The target is a bacterial methylated-DNA-[protein]-cysteine S-methyltransferase DNA binding domain-containing protein.

Target sequence: MRARGSTSSGTNSRWHRVYAAVRRIPRGRVATYGQVAELAGLAGMARQVGYALHALPEGSTVPWHRVVNARGFISMRRSAGGCDVEQRLRLEREGVTFNDAGRLSLEQFCWRPDGDHS

Starting minibinder sequence: PSKAERIRVLQKALIAAIKEIDGLVGEERFPGAPKPTQKQMEEWYAEATEEELKDNVRNLRAKIRRPKQ

A model of the two together, with the target as the first chain:
């Protein structure tokens, strides 16, 4: 069984693959929604990755704060229950820096999971 | 209502909640990425259990109803 609930057939659901991919992002690094999708075997499904992360409960241990958009922005609007302040604070505690426009450098902070050749 | 009927109702509710969030932030969060079709959304959640659907609907609706101001 998955976390050993009654849903063993759903253990490898697309949601769980997304969460597993996100858990691989190291502290102090970020990944884009598209990168997470590729890692989860769901290339081209960046929006669905975002939806899965959006559905996480309060207090989740999945490090959703490490996922950013392709432009280096972290914001969800306040009108959609935005977590931009919390996400920024968590990333700053991990050593990530933002410029005056609220953008982080993907060149500097983007995770490269195949490290020997990256 | 039957379990299958409860699951169908929850799937519809989940997709509706996602469409609402996507309408608010989708282009900002996913610039240039195509919106999934209804069929793709249904396939995405087809394997979800009743309990997973309940949890997701609850969590997404809470975020829609409570914008930070």
């Amino acid at each position: 069984m998955r976390a050993r609930g009654s849903t063993s057939s759903g253990t490898n659901s697309r949601w769980h693959r997304v969460y597993a991919a996100v858990r691989r992002i190291p502290r102090g690094r970020v990944a884009t929604y598209g990168q997470v999708a590729e890692l989860a075997g769901l290339a081209g499904m960046a929006r669905q990755v975002g939806y899965a992360l959006h559905a996480l409960p309060e207090g989740s241990t999945v490090p959703w704060h490490r996922v950013v958009n392709a432009r280096g922005f972290i914001s969800m609007r306040r009108s959609a229950g935005g977590c931009d302040v919390e996400q920024r604070l968590r990333l700053e505690r991990e050593g990530v820096t933002f410029n005056d426009a609220g953008r982080l450098s993907l060149e500097q902070f983007c995770w490269r999971p195949d490290g020997d050749h990256s | 209502p039957s379990k299958a009927e409860r699951i169908r109702v929850l799937q519809k509710a989940l997709i509706a909640a996602i469409k609402e969030i996507d309408g608010l932030v989708g282009e900002e969060r996913f610039p240039g990425a195509p919106k999934p079709t209804q069929k793709q959304m249904e396939e995405w959640y087809a394997e979800a259990t009743e309990e997973e659907l309940k949890d997701n609907v609850r969590n997404l609706r809470a975020k829609i109803r409570r914008p930070k101001q």

All structures and binding effects described here are computed, not measured.

## Variant 1: E43→W/R66→E

In the starting binder, the first reference, E43 makes a backbone hydrogen bond to target R14, and R66 grazes target G81. Following these replacements, the complex is predicted to be about equally stable. W43 keeps the bond and lies against target R14, L42 and M45, while E66 brushes target S79. The added contact brings no evident net benefit, and neither replacement is kept.

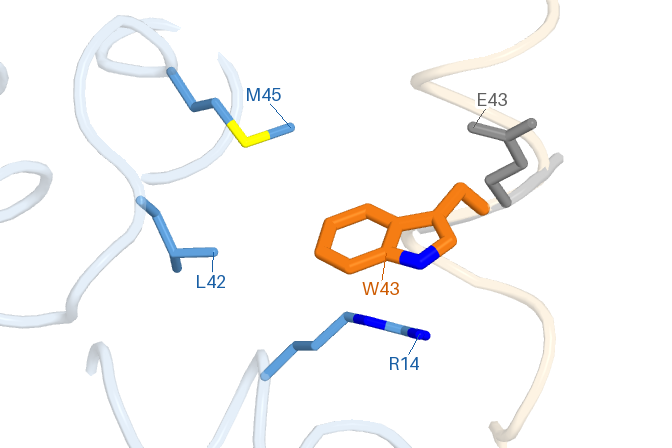
Binder E43→W, with the old side chain gray, the new one orange, and target R14, L42 and M45 blue. Here and below, any dashes link polar atoms that lie close in one sampled model; the text follows the consensus of the predictions, so the two can differ.

## Variant 2: E27→D

Binder E27 forms a salt bridge with target R47. The E27→D variant roughly keeps its predicted affinity. D27 makes the same bridge, suggesting that charge matters more than length here. The reference stands.

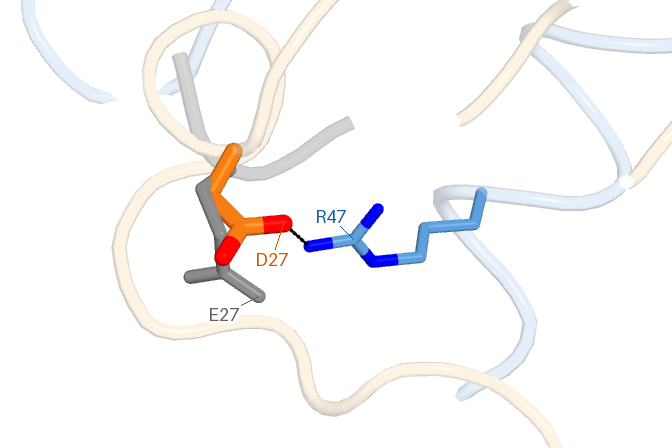
Binder E27→D beside target R47.

## Variant 3: W44→F

Binder W44, in helix 2, rests against target R14, W15, V18, L42, M45 and Q48. Variant W44→F is predicted to be affinity-preserving. F44 retains target R14, W15, L42 and Q48, so a smaller aromatic ring appears sufficient. The reference is unchanged.

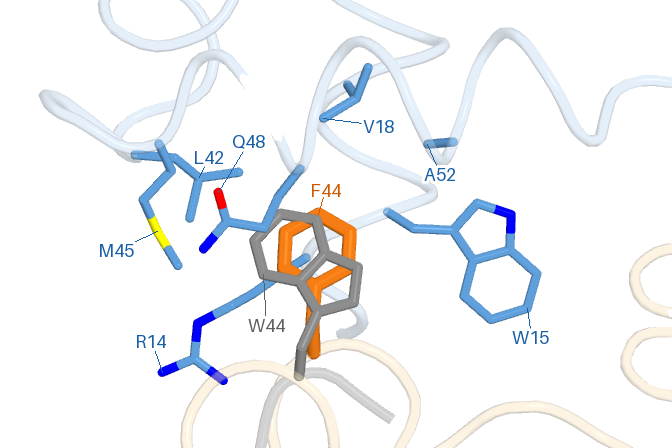
Binder W44→F among target R14, W15, V18, L42, M45 and Q48.

## Variant 4: K35→D

Binder loop residue K35 has only marginal contact with target R47. K35→D is expected to weaken the complex. D35 forms a salt bridge with that arginine, but binder E27 loses its own, and binder P36 leaves target Q48. The new carboxylate may compete with a better-placed one. K35 stays.

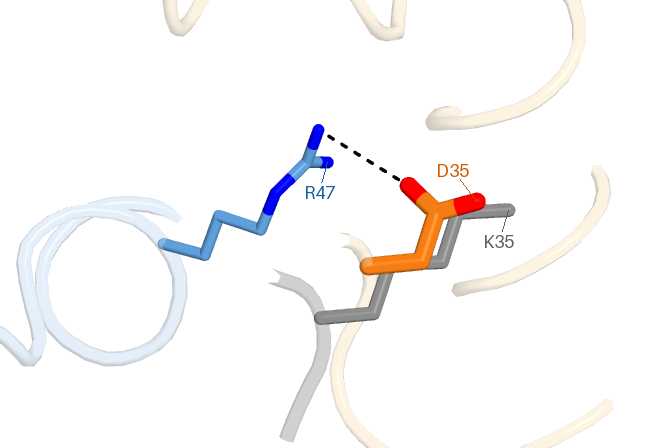
Binder K35→D next to target R47.

## Variant 5: L24→V

Binder L24, in helix 1, lightly touches target R77. In the model, L24→V tends to leave binding alone. V24 only skims target R77 and S79, consistent with a peripheral position, and is not adopted.

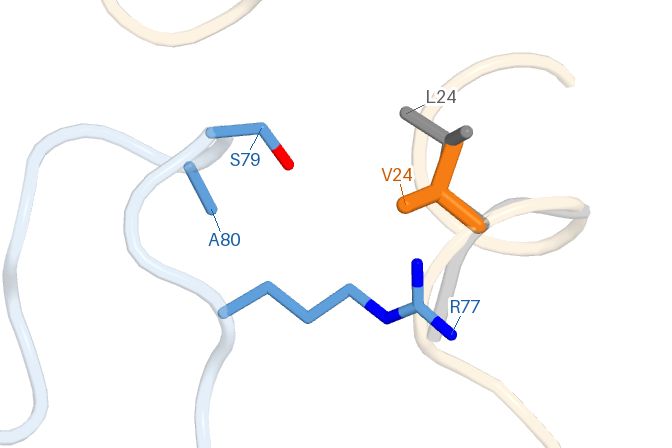
Binder L24→V near target R77, S79 and A80.

## Variant 6: L24→D/M41→V

Binder L24 grazes target R77, while M41 in helix 2 leans on target Y51. What L24→D/M41→V produces is weaker predicted binding. D24 scarcely reaches target R78, and V41 has no lasting target contact. Lost packing on the tyrosine is a plausible cause, although the aspartate may contribute. Both are dropped.

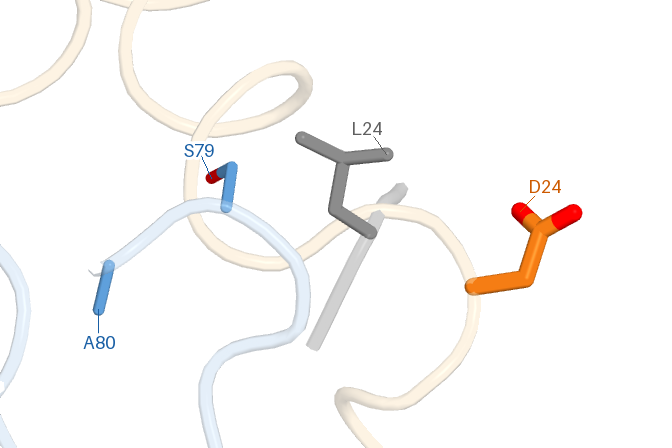
Binder L24→D near target S79 and A80.

## Variant 7: P67→L

Binder P67, late in helix 3, makes no persistent target contact. Following P67→L, the modelled complex is more stable, and this variant becomes the reference. L67 only brushes target R77 and S79, but binder R66 gains a salt bridge to target E58 and binder R29 a hydrogen bond to target S75, while binder K63 loses its bond to target H54. The benefit is probably indirect, since removing proline may regularize the helix end.

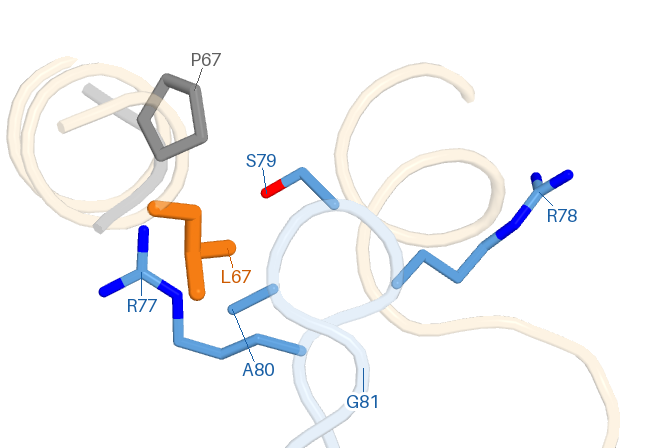
Binder P67→L alongside target residues R77 to G81.

## Variant 8: P34→L/N56→D

Binder loop residue P34 makes a backbone hydrogen bond to target R47, and N56 in helix 3 contacts target W15. This variant suffers a large loss of predicted affinity and is discarded. L34 lacks the backbone bond, while D56 adds a hydrogen bond to target W15. A loosened loop or a partly buried charge could be responsible.

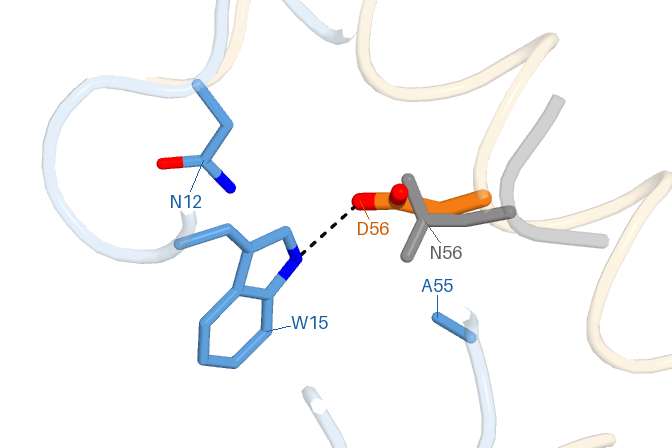
Binder N56→D with target N12, W15 and A55.

## Variant 9: D22→E/A48→L

Binder D22, in helix 1, pairs with target R47 and hydrogen-bonds to target Y51, while binder loop residue A48 touches target W15. Variant D22→E/A48→L is computed to be affinity-preserving. Both new residues keep those partners, and binder E47 gains contact with target S13 and R14. The replacements may be neutral or may offset each other. The reference stands.

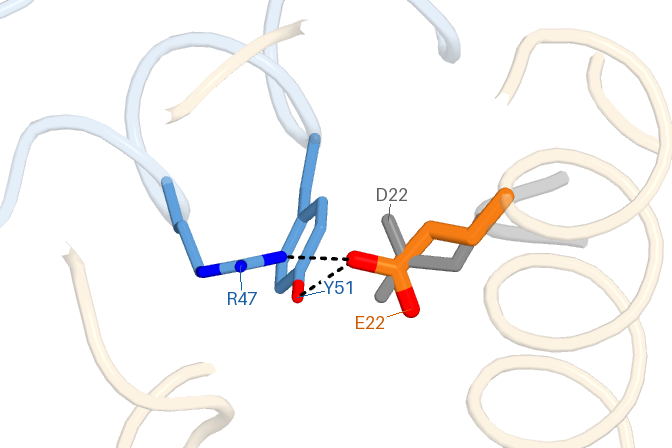
Binder D22→E with target R47 and Y51.

## Variant 10: N59→M/K68→D

In binder helix 3, N59 hydrogen-bonds to the backbone of target A55 and lies along target A55, L56 and P57; K68 has no steady target partner. N59→M/K68→D is expected to weaken the complex greatly. M59 keeps some packing but loses the bond, and D68 remains off the target. The missing bond is the likelier cause, though its effect is not isolated. Neither is kept.

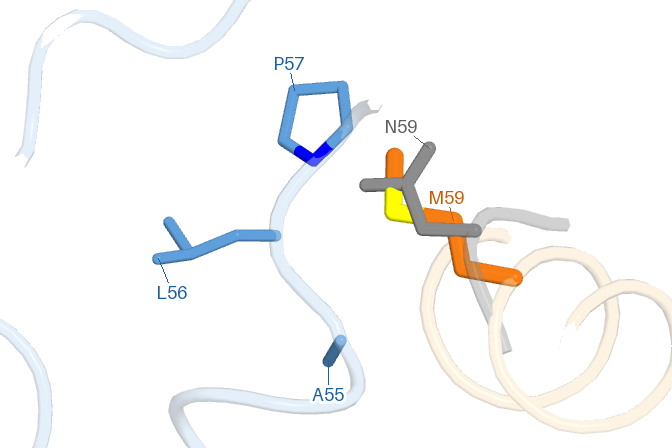
Binder N59→M against target A55, L56 and P57.

## Variant 11: E28→Q

Binder E28, in helix 1, makes a backbone hydrogen bond to target N69. E28→Q tends to worsen modelled binding. Q28 rests on target M76 without that bond. Removing a negative charge may also reduce attraction to this arginine-rich target loop. E28 stays.

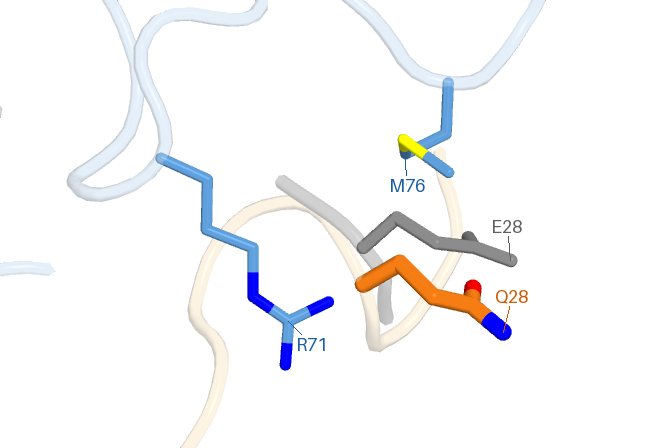
Binder E28→Q near target R71 and M76.

## Variant 12: R66→P

Binder R66 now forms a salt bridge with target E58. R66→P produces weaker predicted binding and is rejected. P66 merely grazes target G81, and the bridge from binder E27 to target R47 also disappears. Lost charge pairing and distortion of helix 3 by proline are both plausible causes.

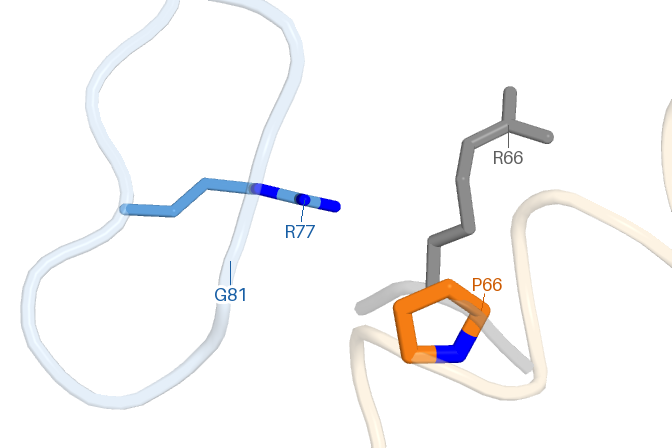
Binder R66→P near target R77 and G81, with the old binder overlaid on the new pose.

## Variant 13: W44→F

In the current reference, binder W44 contacts target R14, L42, M45 and Q48. Following W44→F, the complex is predicted to be more stable, making this the new reference. F44 keeps those partners and adds target W15. In variant 3 the tryptophan already reached that residue, which may explain why the same replacement was neutral there.

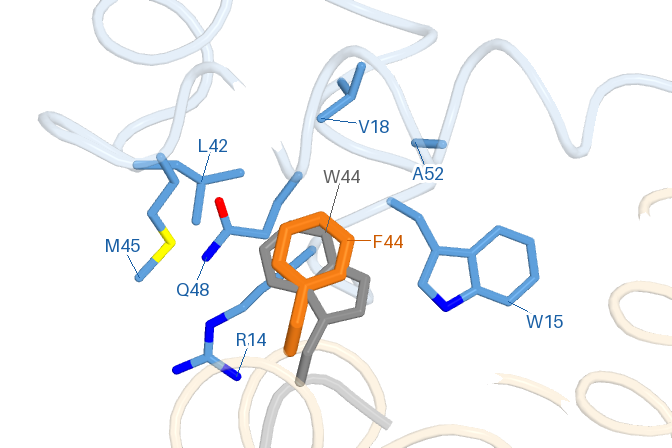
Binder W44→F amid target R14, W15, L42, M45 and Q48.

## Variant 14: P36→T/N56→K

Binder loop residue P36 sits against target R47, Q48 and Y51, while binder N56 now only skims target W15 and A55. This variant loses predicted affinity by a wide margin and is set aside. T36 retains only target Q48, adding a hydrogen bond, and K56 meets target W15, Y19 and A55. Reduced loop packing or a charge among nonpolar groups may account for the drop.

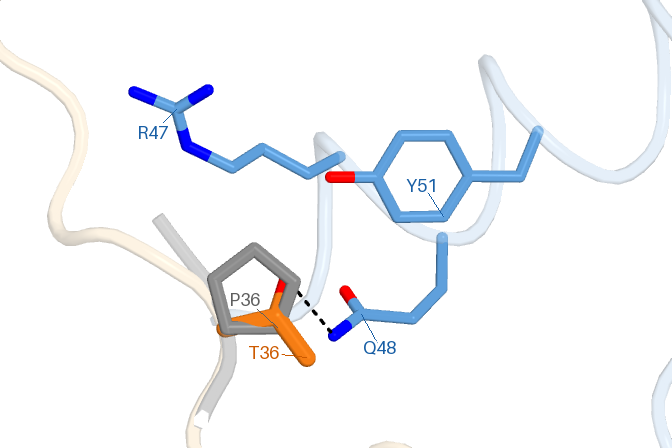
Binder P36→T with target R47, Q48 and Y51.

## Variant 15: R29→L/Y45→V

Binder R29, ending helix 1, makes a backbone hydrogen bond to target N69, and Y45 in helix 2 lies on target W15. Variant R29→L/Y45→V is predicted to be affinity-enhancing, and both replacements enter the reference. L29 keeps the bond and adds contact with target S75. V45 hardly reaches target W15, which binder L14 and I18 now engage. The smaller residue may let helix 1 approach, but neither replacement can be credited alone.

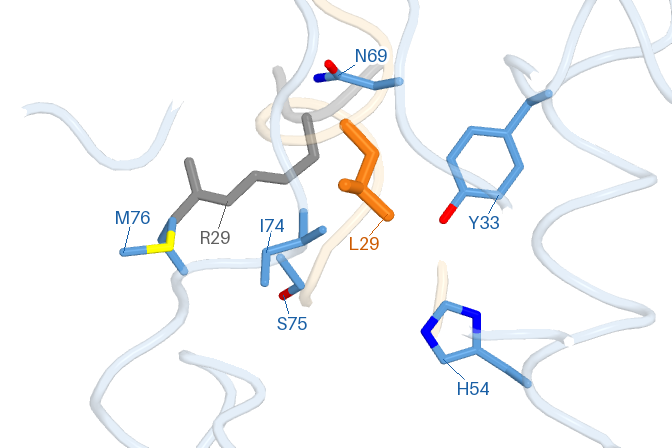
Binder R29→L among target Y33, H54, N69, S75 and M76.

## Variant 16: A48→L

Binder A48 has no stable target contact in this reference. A48→L is expected to strengthen the complex and is carried forward. L48 reaches target W15, probably covering more of its ring, and binder E28 gains a salt bridge to target R77. The neutral result in variant 9 may reflect the accompanying D22→E, or alanine already touching the tryptophan there.

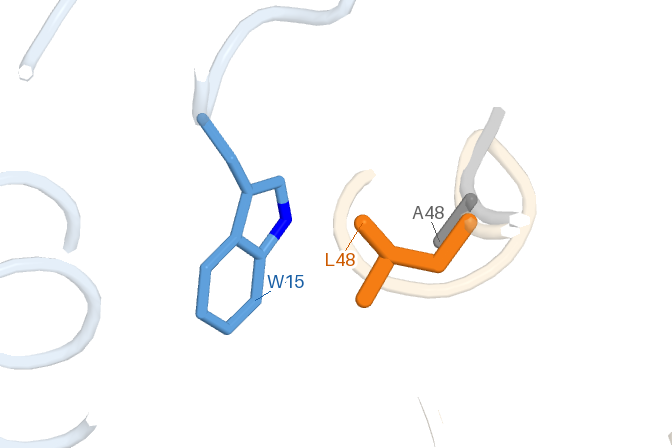
Binder A48→L beside target W15.

## Variant 17: L14→A/P36→R

Binder L14 contacts target W15, and binder P36 contacts target R47, Q48 and Y51. L14→A/P36→R tends to leave computed binding alone. A14 loses its contact, whereas R36 preserves all of proline's partners. This suggests that proline is dispensable here if the packing survives. The reference stands.

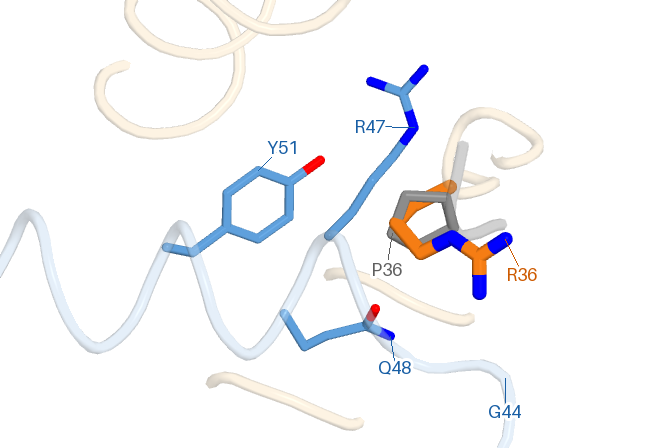
Binder P36→R with target G44, R47, Q48 and Y51.

## Variant 18: N56→M

Binder N56 lies against target W15 and A55. What N56→M produces is essentially unaltered predicted binding. M56 touches the same residues, so the site seems to tolerate another uncharged side chain. N56 is retained.

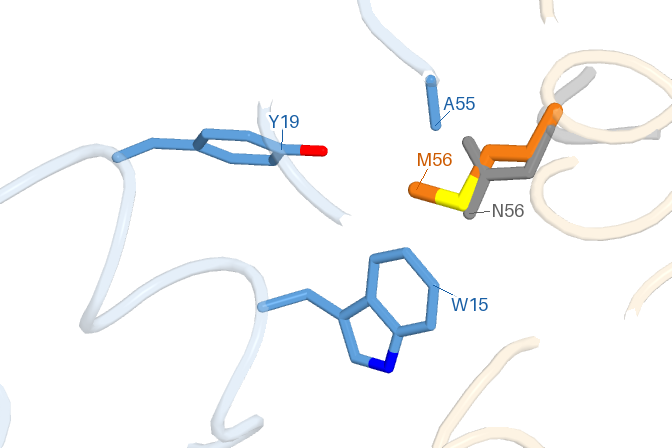
Binder N56→M with target W15, Y19 and A55.

## Final design and target preferences

The best design is variant 16, carrying R29→L/W44→F/Y45→V/A48→L/P67→L. It is predicted to bind far better than the starting binder, with a confidently modelled interface.

Final sequence: PSKAERIRVLQKALIAAIKEIDGLVGEELFPGAPKPTQKQMEEFVAELTEEELKDNVRNLRAKIRRLKQ

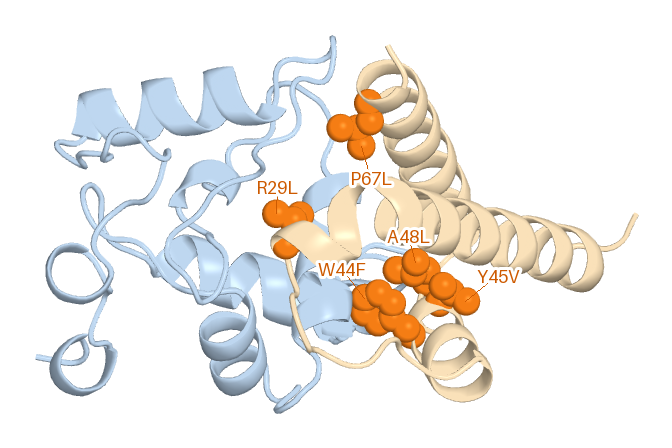
The final complex, with the target pale blue, the binder pale orange, and side chains that differ from the start as orange spheres.

The predictions favor a binder that surrounds target R47 and Y51. Acidic side chains at binder positions 22 and 27 pair with the arginine, and the backbones of binder F30, A33 and P34 hydrogen-bond to it. Binder I18, P36 and M41 cover the tyrosine. Target W15 is best served by nonpolar packing from binder F44 and L48, although their benefit depends on the surrounding sequence.

Elsewhere, the predictions favor binder E28 near target N69 and R77, binder N59 donating a hydrogen bond to the backbone of target A55, and binder R66 opposite target E58.

On the binder, they disfavor aspartate at 35, glutamine at 28, and proline at 66 or 67. Less certainly, because these replacements come in pairs, they argue against placing a charge at 56, shortening M41, or giving up the hydrogen bonds of P34 and N59 or the packing at 36.